The target is a coil-containing protein from Burkholderiaceae, or possibly one domain of it: MNHRQLEKDIEHLEHVITRISGEDRIPLAYWRSRVDSVLTAELVPSQAQRVKRLNEALQALEARTKRIE

The starting binder is a nanobody: QVQLVESGGGLVQAGGSLRLSCAASGFVSGHSINAWFRRAPGKEREFVAAIDPDSGFPYYTDSVKGRFTISRDHAKNTVSLQMNSLRPEDTAVYYCARYVFTYSGGYYNRHEYWGQGTRVTVSA

Predicted complex (target, then binder):
């Protein structure tokens, strides 16, 4: 993944993370896979902080979805 | 507005292959996810696969991993699902979908567009 595409992916995730739910037809596992892909990339410090916040937000959503299940 | 049309369905023997296509008409600006869903007789629609057309990042439900491949043909503005090693359990109406995410006027919007479906029948 090149640096330009990585930044676009992080921006995309930042826009959607506040609006997705476990009730969506697109499964949370898709979004987990997307966040994991950026977590394992070579990140600059500012990106690492952003991706950490994304991961924390997704973890919270996953916890709420498991409880409802 | 976006219209989606599926094609490529049909009758195939178990172990065979089919390639489904989803042609899009119209344009909607924003981040999108292209996906395939299926509905087996008497069941609810279930997720099969998705692709981010910008990054090419694919995702598959467990039951199709290694057998199905989702791809995008940028030149033809189509999303395809190559289905190999088909099983009778794959018999369903397959729907393509597009989720579009936009931010406008202080509002976050998610739009869903659906095709009419294409029938796949896998005989034993």
């Amino acid at each position: 993944m090149n640096h330009r595409q990585l930044e676009k992916d992080i921006e995309h995730l930042e826009h959607v993370i506040t609006r997705i739910s476990g009730e969506d037809r697109i499964p949370l596992a898709y979004w987990r896979s997307r966040v994991d892909s950026v977590l394992t990339a070579e990140l600059v410090p500012s990106q690492a902080q952003r991706v950490k916040r994304l991961n924390e937000a997704l973890q919270a959503l996953e916890a709420r979805t498991k409880r409802i299940e | 507005q976006v219209q989606l049309v599926e094609s490529g369905g049909g009758l195939v023997q178990a172990g065979g292959s089919l390639r489904l296509s989803c042609a899009a008409s119209g344009f909607v600006s924003g981040h999108s996810i292209n996906a395939w869903f299926r509905r087996a007789p008497g069941k609810e629609r279930e997720f099969v696969a998705a692709i981010d057309p910008d990054s090419g990042f694919p995702y598959y439900t467990d039951s199709v991993k290694g057998r199905f491949t989702i791809s995008r043909d940028h030149a033809k503005n189509t999303v395809s699902l190559q289905m190999n090693s088909l099983r009778p359990e794959d018999t369903a109406v397959y729907y393509c979908a597009r989720y579009v995410f936009t931010y406008s006027g202080g509002y976050y919007n998610r739009h869903e567009y659906w095709g009419q479906g294409t029938r796949v029948t896998v005989s034993a």

The site combines two helical stretches of the target, from Gln5 to Val16 and from Ala29 to Ser37, with the loop between them. The binder's CDR1 lies against target His12, Tyr30 and Trp31, while CDR2 covers the second helix and reaches Gln5 on the first. CDR3 spans the first helix and the loop, and framework side chains meet the target's Arg25 and Pro27. Residues are numbered sequentially along each chain, not by an antibody scheme. All structures and effects on binding are a prediction model's estimates, presumably reasonable but not measured.

The first mutant carries Tyr108→Phe in CDR3, where the tyrosine rests on target His15, Val16 and Arg19. Should this substitution be made, recognition of the target is predicted to improve. The phenylalanine stays on Val16 and Arg19, and binder Tyr103 now meets His15. A ring without a hydroxyl may better suit the nonpolar surface of the valine and the arginine's stem. This mutant becomes the working design, the standard of comparison until another surpasses it.

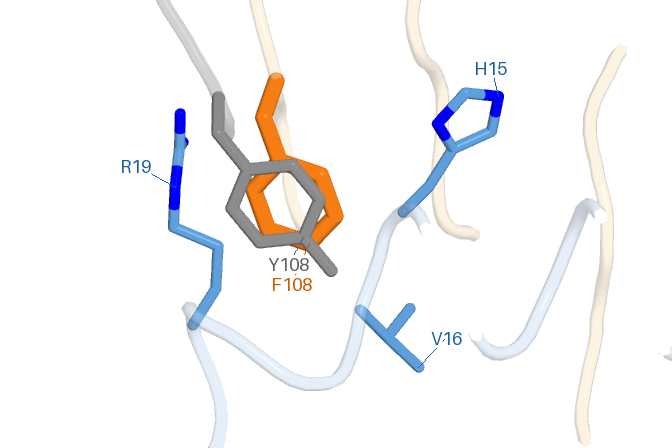
Tyr108→Phe beside target His15, Val16 and Arg19, with the old side chain gray, the new one orange and target residues blue. In every panel, a dashed line is a polar contact in that particular model; some don't hold up in repeat predictions, and the text doesn't count them.

Pro58→Thr + Tyr99→Phe alters a CDR2 proline with no lasting target contact and a CDR3 tyrosine lying on target Ile26. If both are made, predicted binding goes up. Phe99 touches target Arg25 as well as Ile26, and although Thr58 stays out of the interface, its neighbor Phe57 gains target Tyr30. Either a better fit on the loop or a freer CDR2 backbone could be responsible. Both substitutions enter the working design.

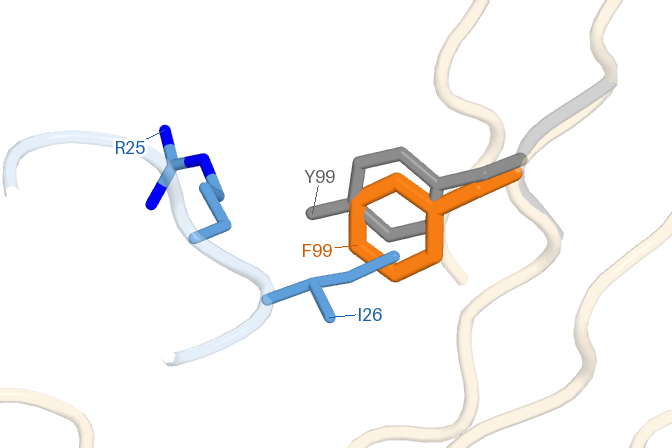
Tyr99→Phe beside target Arg25 and Ile26.

In Asp54→Leu + Phe99→Tyr, the CDR2 aspartate being replaced only grazes target Gln5, and the phenylalanine rests on target Arg25 and Ile26. The computed outcome is a loss of binding, and the pair is dropped. Leu54 settles against Gln5, but Tyr99 gives up Arg25, and binder Arg110 loses a hydrogen bond to the backbone of target Arg19. The restored hydroxyl may disturb CDR3, though its effect cannot be separated from that of the leucine.

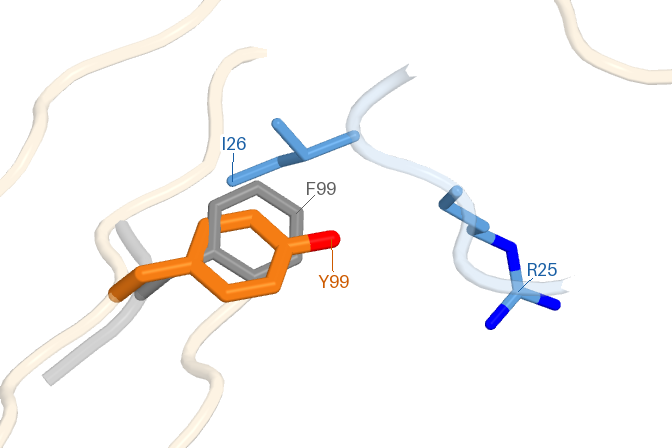
Phe99→Tyr beside target Arg25 and Ile26.

Phe57→Arg replaces a CDR2 ring that lies across target Tyr30, Ser33, Arg34 and Ser37. It makes predicted binding much weaker and is not kept. The arginine forms a salt bridge with target Asp9 and a hydrogen bond to Ser37, but abandons most of the ring's packing and brings positive charge close to Arg34. Binder Ser55 also leaves target Gln5. The new polar contacts apparently cannot repay the loss of a broad, flat surface against the helix.

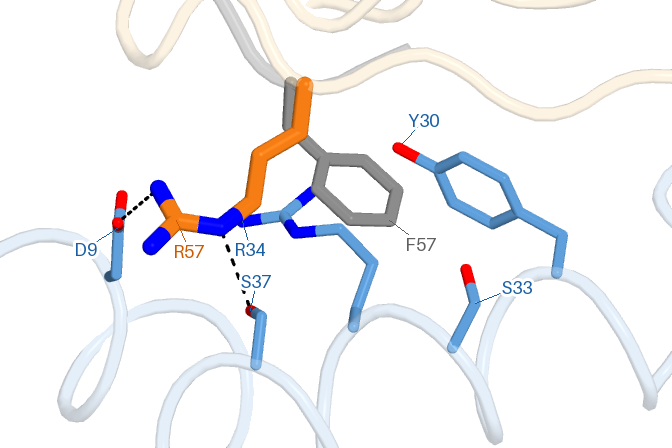
Phe57→Arg among target Asp9, Tyr30, Ser33, Arg34 and Ser37.

His31→Arg changes a CDR1 residue that leans on target His12. Should it be made, recognition is expected to improve. The arginine keeps His12, forms a salt bridge with target Asp9 and hydrogen-bonds to the backbone of target Lys8. Binder Asp54 also gains a hydrogen bond to target Gln5 and a salt bridge with Lys8. This network seems to outweigh the like charges it brings together, Arg31 near target Arg34 and Asp54 near Asp9. Arg31 joins the working design.

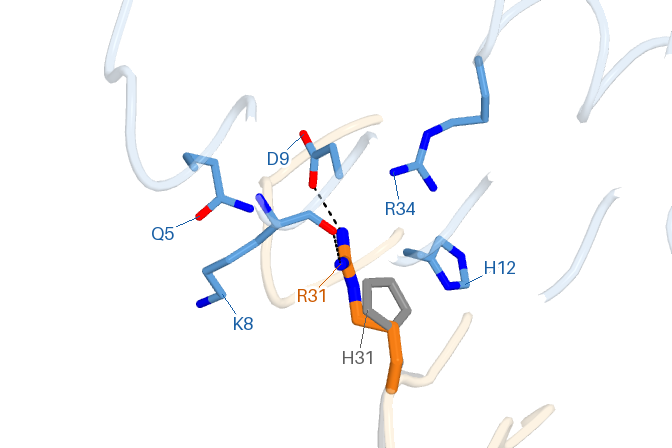
His31→Arg among target Gln5, Lys8, Asp9, His12 and Arg34.

Tyr59→Phe + Phe99→Trp exchanges a CDR2 ring on target Ala29, Tyr30 and Ser33 and the CDR3 ring on target Arg25 and Ile26. If both are made, modelled binding stays put, as does the working design. Each new ring keeps the old one's partners, which suggests that neither the lost hydroxyl nor the added bulk matters much.

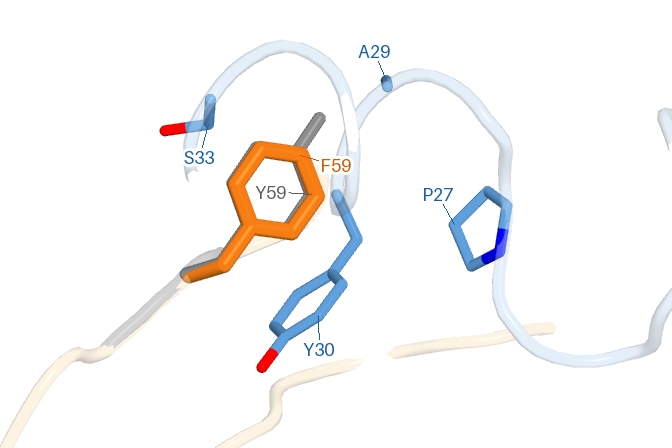
Tyr59→Phe beside target Pro27, Ala29, Tyr30 and Ser33.

Arg110→Lys concerns a CDR3 residue that pairs with target Asp24 and hydrogen-bonds to the backbone of target Arg19. The predicted outcome is no real change in binding. Lysine reproduces both interactions, so its amine appears to serve as well as the guanidinium group. The working design keeps arginine.

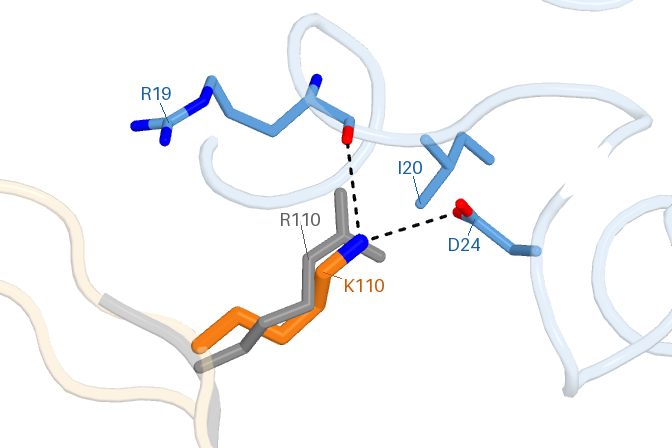
Arg110→Lys beside target Arg19, Ile20 and Asp24.

Ser55→Asn + Arg110→Tyr replaces the same arginine along with a CDR2 serine that touches target Gln5. The pair makes computed binding no different and is not adopted. Asn55 keeps Gln5 and adds a hydrogen bond to target Asp9, whereas Tyr110 loses the arginine's interactions and merely brushes target Arg25. Either those interactions contribute little, or the asparagine compensates for them.

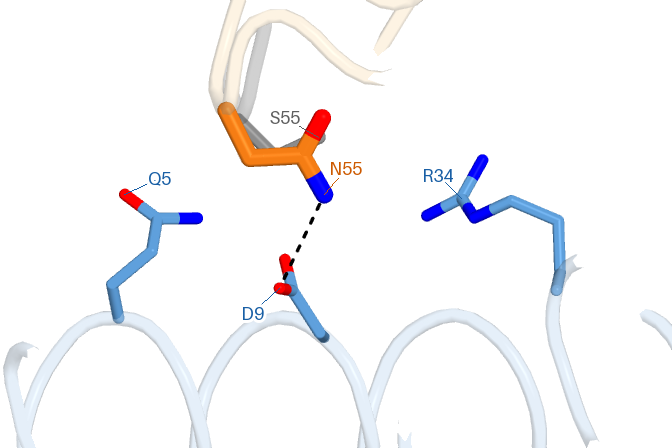
Ser55→Asn beside target Gln5, Asp9 and Arg34.

Tyr103→Phe takes the hydroxyl from a CDR3 ring lying on target His15. Should it be made, recognition is predicted to continue essentially unaltered. Phenylalanine meets the same histidine, so the contact probably depends on the ring alone. Tyr103 stays.

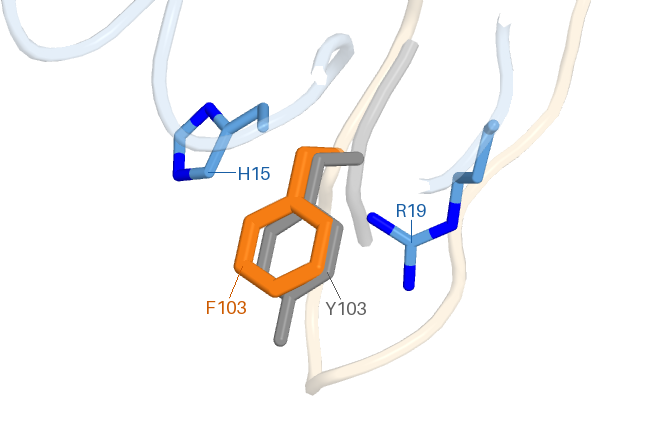
Tyr103→Phe beside target His15 and Arg19.

Ser55→Lys puts a long, positive side chain in place of the serine next to target Gln5. If it is made, predicted binding goes down sharply, so the serine remains. The lysine finds no stable partner, and binder Asp54 loses its salt bridge with target Lys8. Lysine may be too long for this position, and its charge may upset the pairing next door.

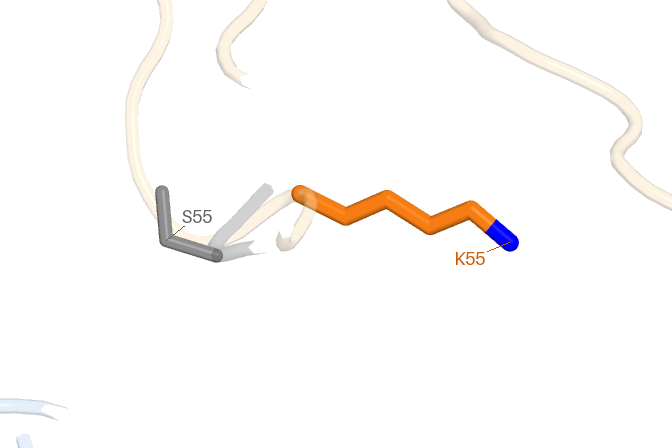
Ser55→Lys, with the old binder laid onto the new pose and no target residue near enough to be drawn.

Asp52→Arg reverses a CDR2 charge that forms a salt bridge with target Arg34 while lying near target Asp9. The modelled outcome is a large loss of binding, and the mutant is set aside. Arg52 pairs with Asp9 and touches target His12, but now faces Arg34 with a like charge. Binder Arg31 meanwhile loses its bonds to Asp9 and the target's Lys8 backbone. The new salt bridge thus seems to be bought by displacing established ones.

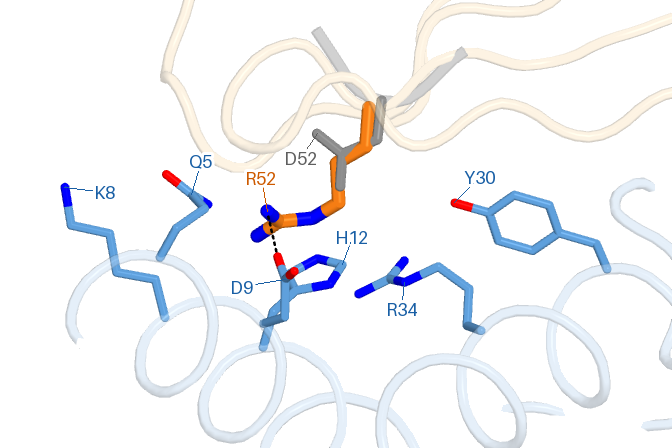
Asp52→Arg among target Gln5, Lys8, Asp9, His12, Tyr30 and Arg34.

Phe57→Leu + Phe101→Gln removes both the CDR2 ring on the target's second helix and a CDR3 ring set against target His12, Val16 and Trp31. Together they make predicted binding weaker, and neither is kept. Leu57 holds target Ser33 and Arg34 but misses Tyr30 and Ser37, while Gln101 offers only a hydrogen bond to His12. Reduced nonpolar packing is the likely cause, though each position's share is unknown.

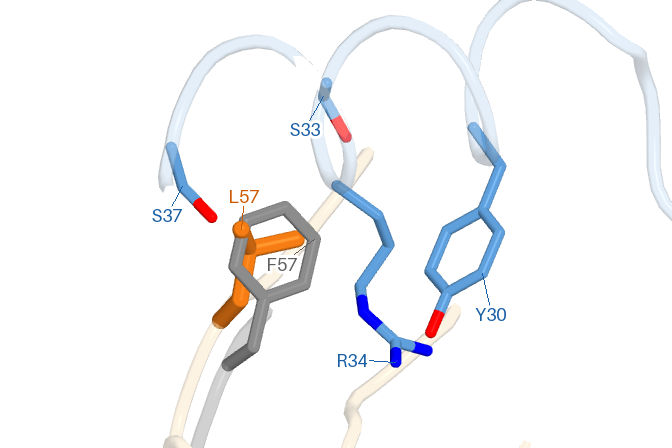
Phe57→Leu beside target Tyr30, Ser33, Arg34 and Ser37.

Ser55→Gln lengthens the side chain next to target Gln5 without adding charge. Should it be made, recognition is expected to deteriorate, so the working design keeps serine. Glutamine reaches target Met1, Gln5 and Asp9, while binder Phe57 slips off target Ser37. The contacts alone do not explain the loss, but as with lysine, a long side chain may be hard to accommodate.

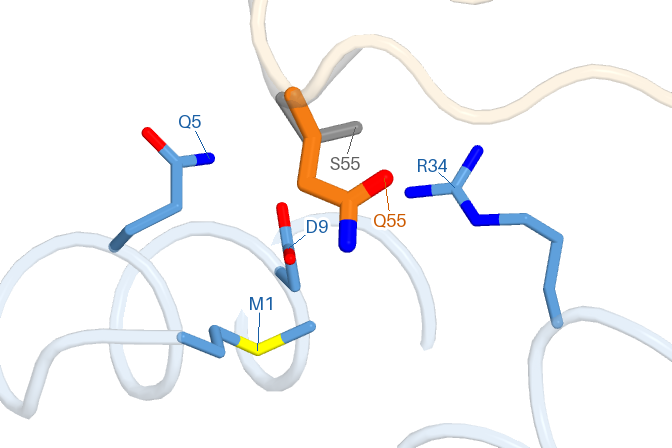
Ser55→Gln among target Met1, Gln5, Asp9 and Arg34.

Tyr59→Phe, now on its own, alters the ring over target Ala29, Tyr30 and Ser33. If it is made, computed binding stays about level. The same partners remain in contact, again implying that the hydroxyl is dispensable. The tyrosine is retained.

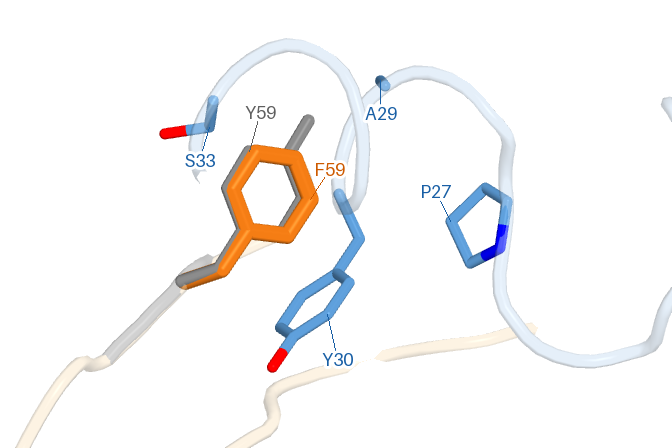
Tyr59→Phe as a single substitution, beside target Pro27, Ala29, Tyr30 and Ser33.

Arg31→Thr shortens the CDR1 residue that engages target Lys8, Asp9 and His12. The predicted outcome is a loss of binding, and Arg31 stays. Threonine keeps only His12, and binder Asp54 lets go of target Gln5 and Lys8. Histidine gives the same pattern, which suggests that the polar network needs arginine's reach and charge.

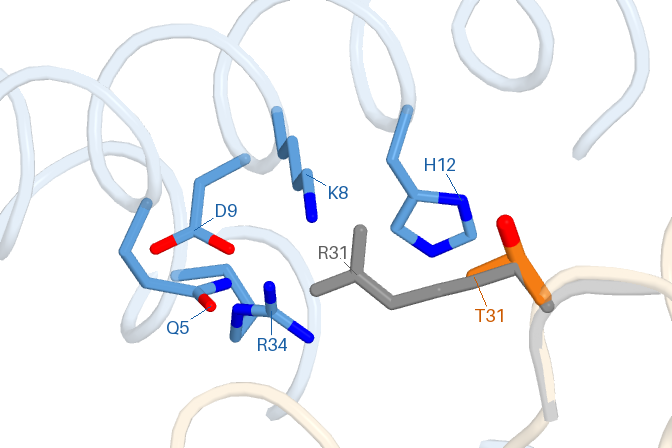
Arg31→Thr among target Gln5, Lys8, Asp9, His12 and Arg34.

Asp52→Glu adds a methylene group to the acid paired with target Arg34. This makes modelled binding no different, and the aspartate is kept. Glutamate preserves the salt bridge and hydrogen-bonds to target Tyr30, and binder Ser55 bonds to Arg34, but binder Asp54 loses target Gln5 and Lys8. With the negative charge conserved, the gains and losses plausibly cancel.

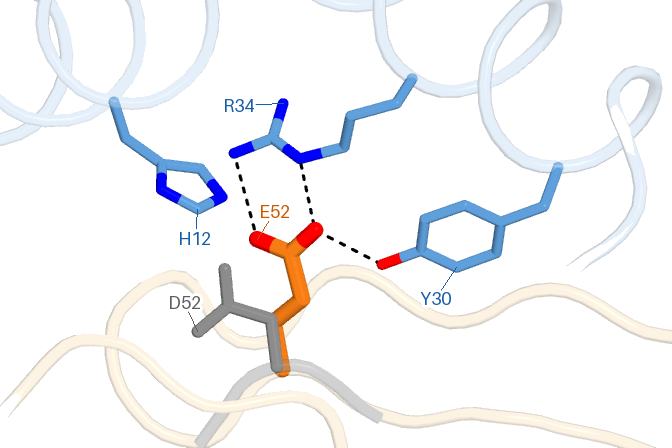
Asp52→Glu beside target His12, Tyr30 and Arg34.

Tyr59→His places a smaller, more polar ring where tyrosine covers target Ala29, Tyr30 and Ser33. Should it be made, predicted recognition continues much as before, and the working design is unchanged. Histidine keeps the packing and adds a hydrogen bond to Ser33, which may be worth little more than the bonds to water it replaces.

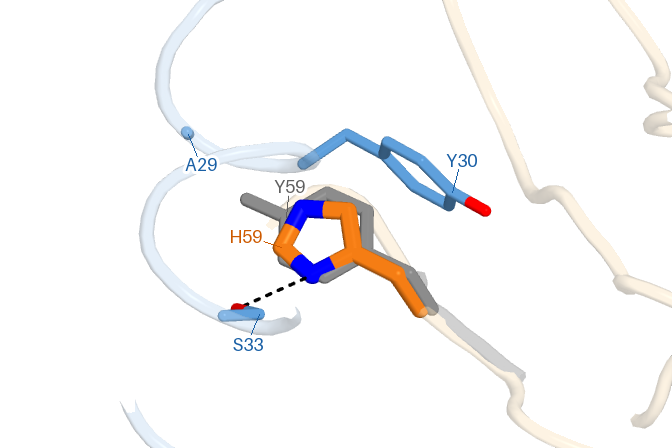
Tyr59→His beside target Ala29, Tyr30 and Ser33.

Ser55→Asp introduces a short acid in place of the serine on target Gln5. If it is made, expected binding holds steady, and it is not carried forward. The aspartate keeps Gln5 and forms a salt bridge with target Arg34, but also sits close to target Asp9. Attraction and repulsion may roughly balance.

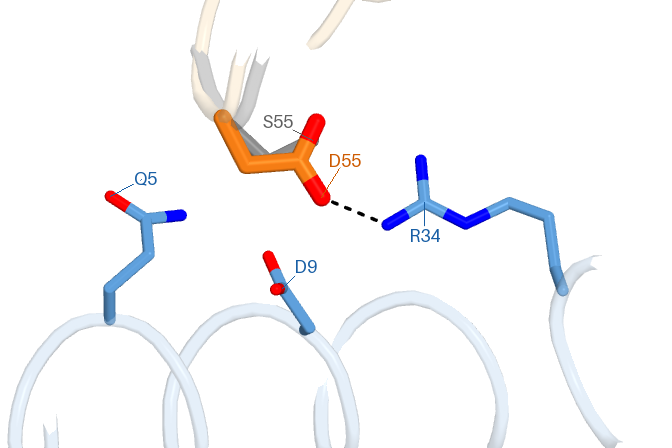
Ser55→Asp beside target Gln5, Asp9 and Arg34.

Phe99→Glu trades the CDR3 ring on target Arg25 and Ile26 for a carboxylate. The computed outcome is no real change in binding, and Phe99 remains. Glutamate only skims Ile26, so the contacts do not account for this tolerance, but a ring here appears not to be essential.

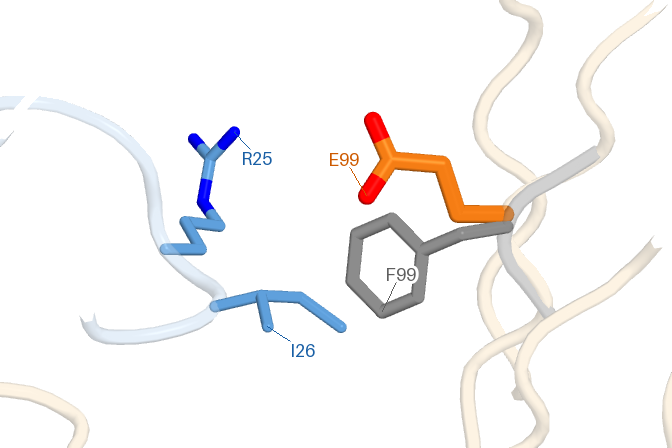
Phe99→Glu beside target Arg25 and Ile26.

The best design of the series carries His31→Arg + Pro58→Thr + Tyr99→Phe + Tyr108→Phe. It is predicted to bind far better than the starting nanobody, and its interface is modelled with confidence.

Its sequence is: QVQLVESGGGLVQAGGSLRLSCAASGFVSGRSINAWFRRAPGKEREFVAAIDPDSGFTYYTDSVKGRFTISRDHAKNTVSLQMNSLRPEDTAVYYCARFVFTYSGGYFNRHEYWGQGTRVTVSA

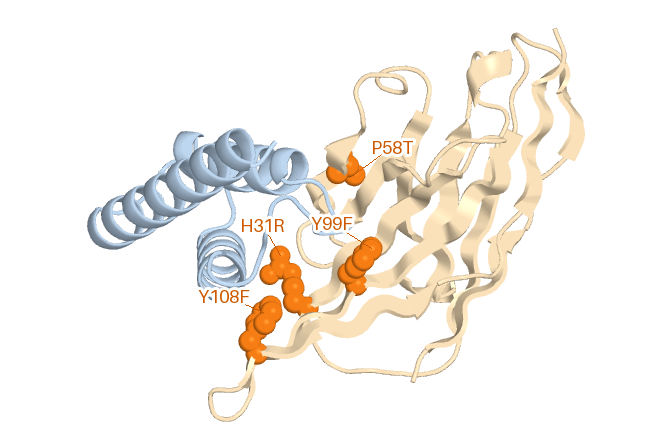
The final complex, with the target pale blue, the binder pale orange and the side chains that differ from the start as orange spheres.

Against this target, the predictions favor aromatic packing on both helices beside a closely arranged set of charges. Binder Phe57 covers the second helix, Phe101 meets target His12, Val16 and Trp31, and position 108 does better with phenylalanine than tyrosine against target Val16 and Arg19. Among the charges, they favor arginine at binder position 31, facing target Asp9, and either acid at 52, facing target Arg34. Nearby, binder Asp54 pairs with target Lys8, and position 55 suits a short side chain such as serine or aspartate.

Other binder positions allow more latitude in the models. Position 59 accepts tyrosine, phenylalanine or histidine, 103 accepts tyrosine or phenylalanine, 110 accepts arginine or lysine, and 99 tolerates even glutamate. The predictions argue against arginine at 52 or 57, long side chains at 55, shorter ones at 31, and removal of the rings at 57 and 101 together. A new salt bridge is not expected to help when it costs broad packing or takes the partner of an existing one.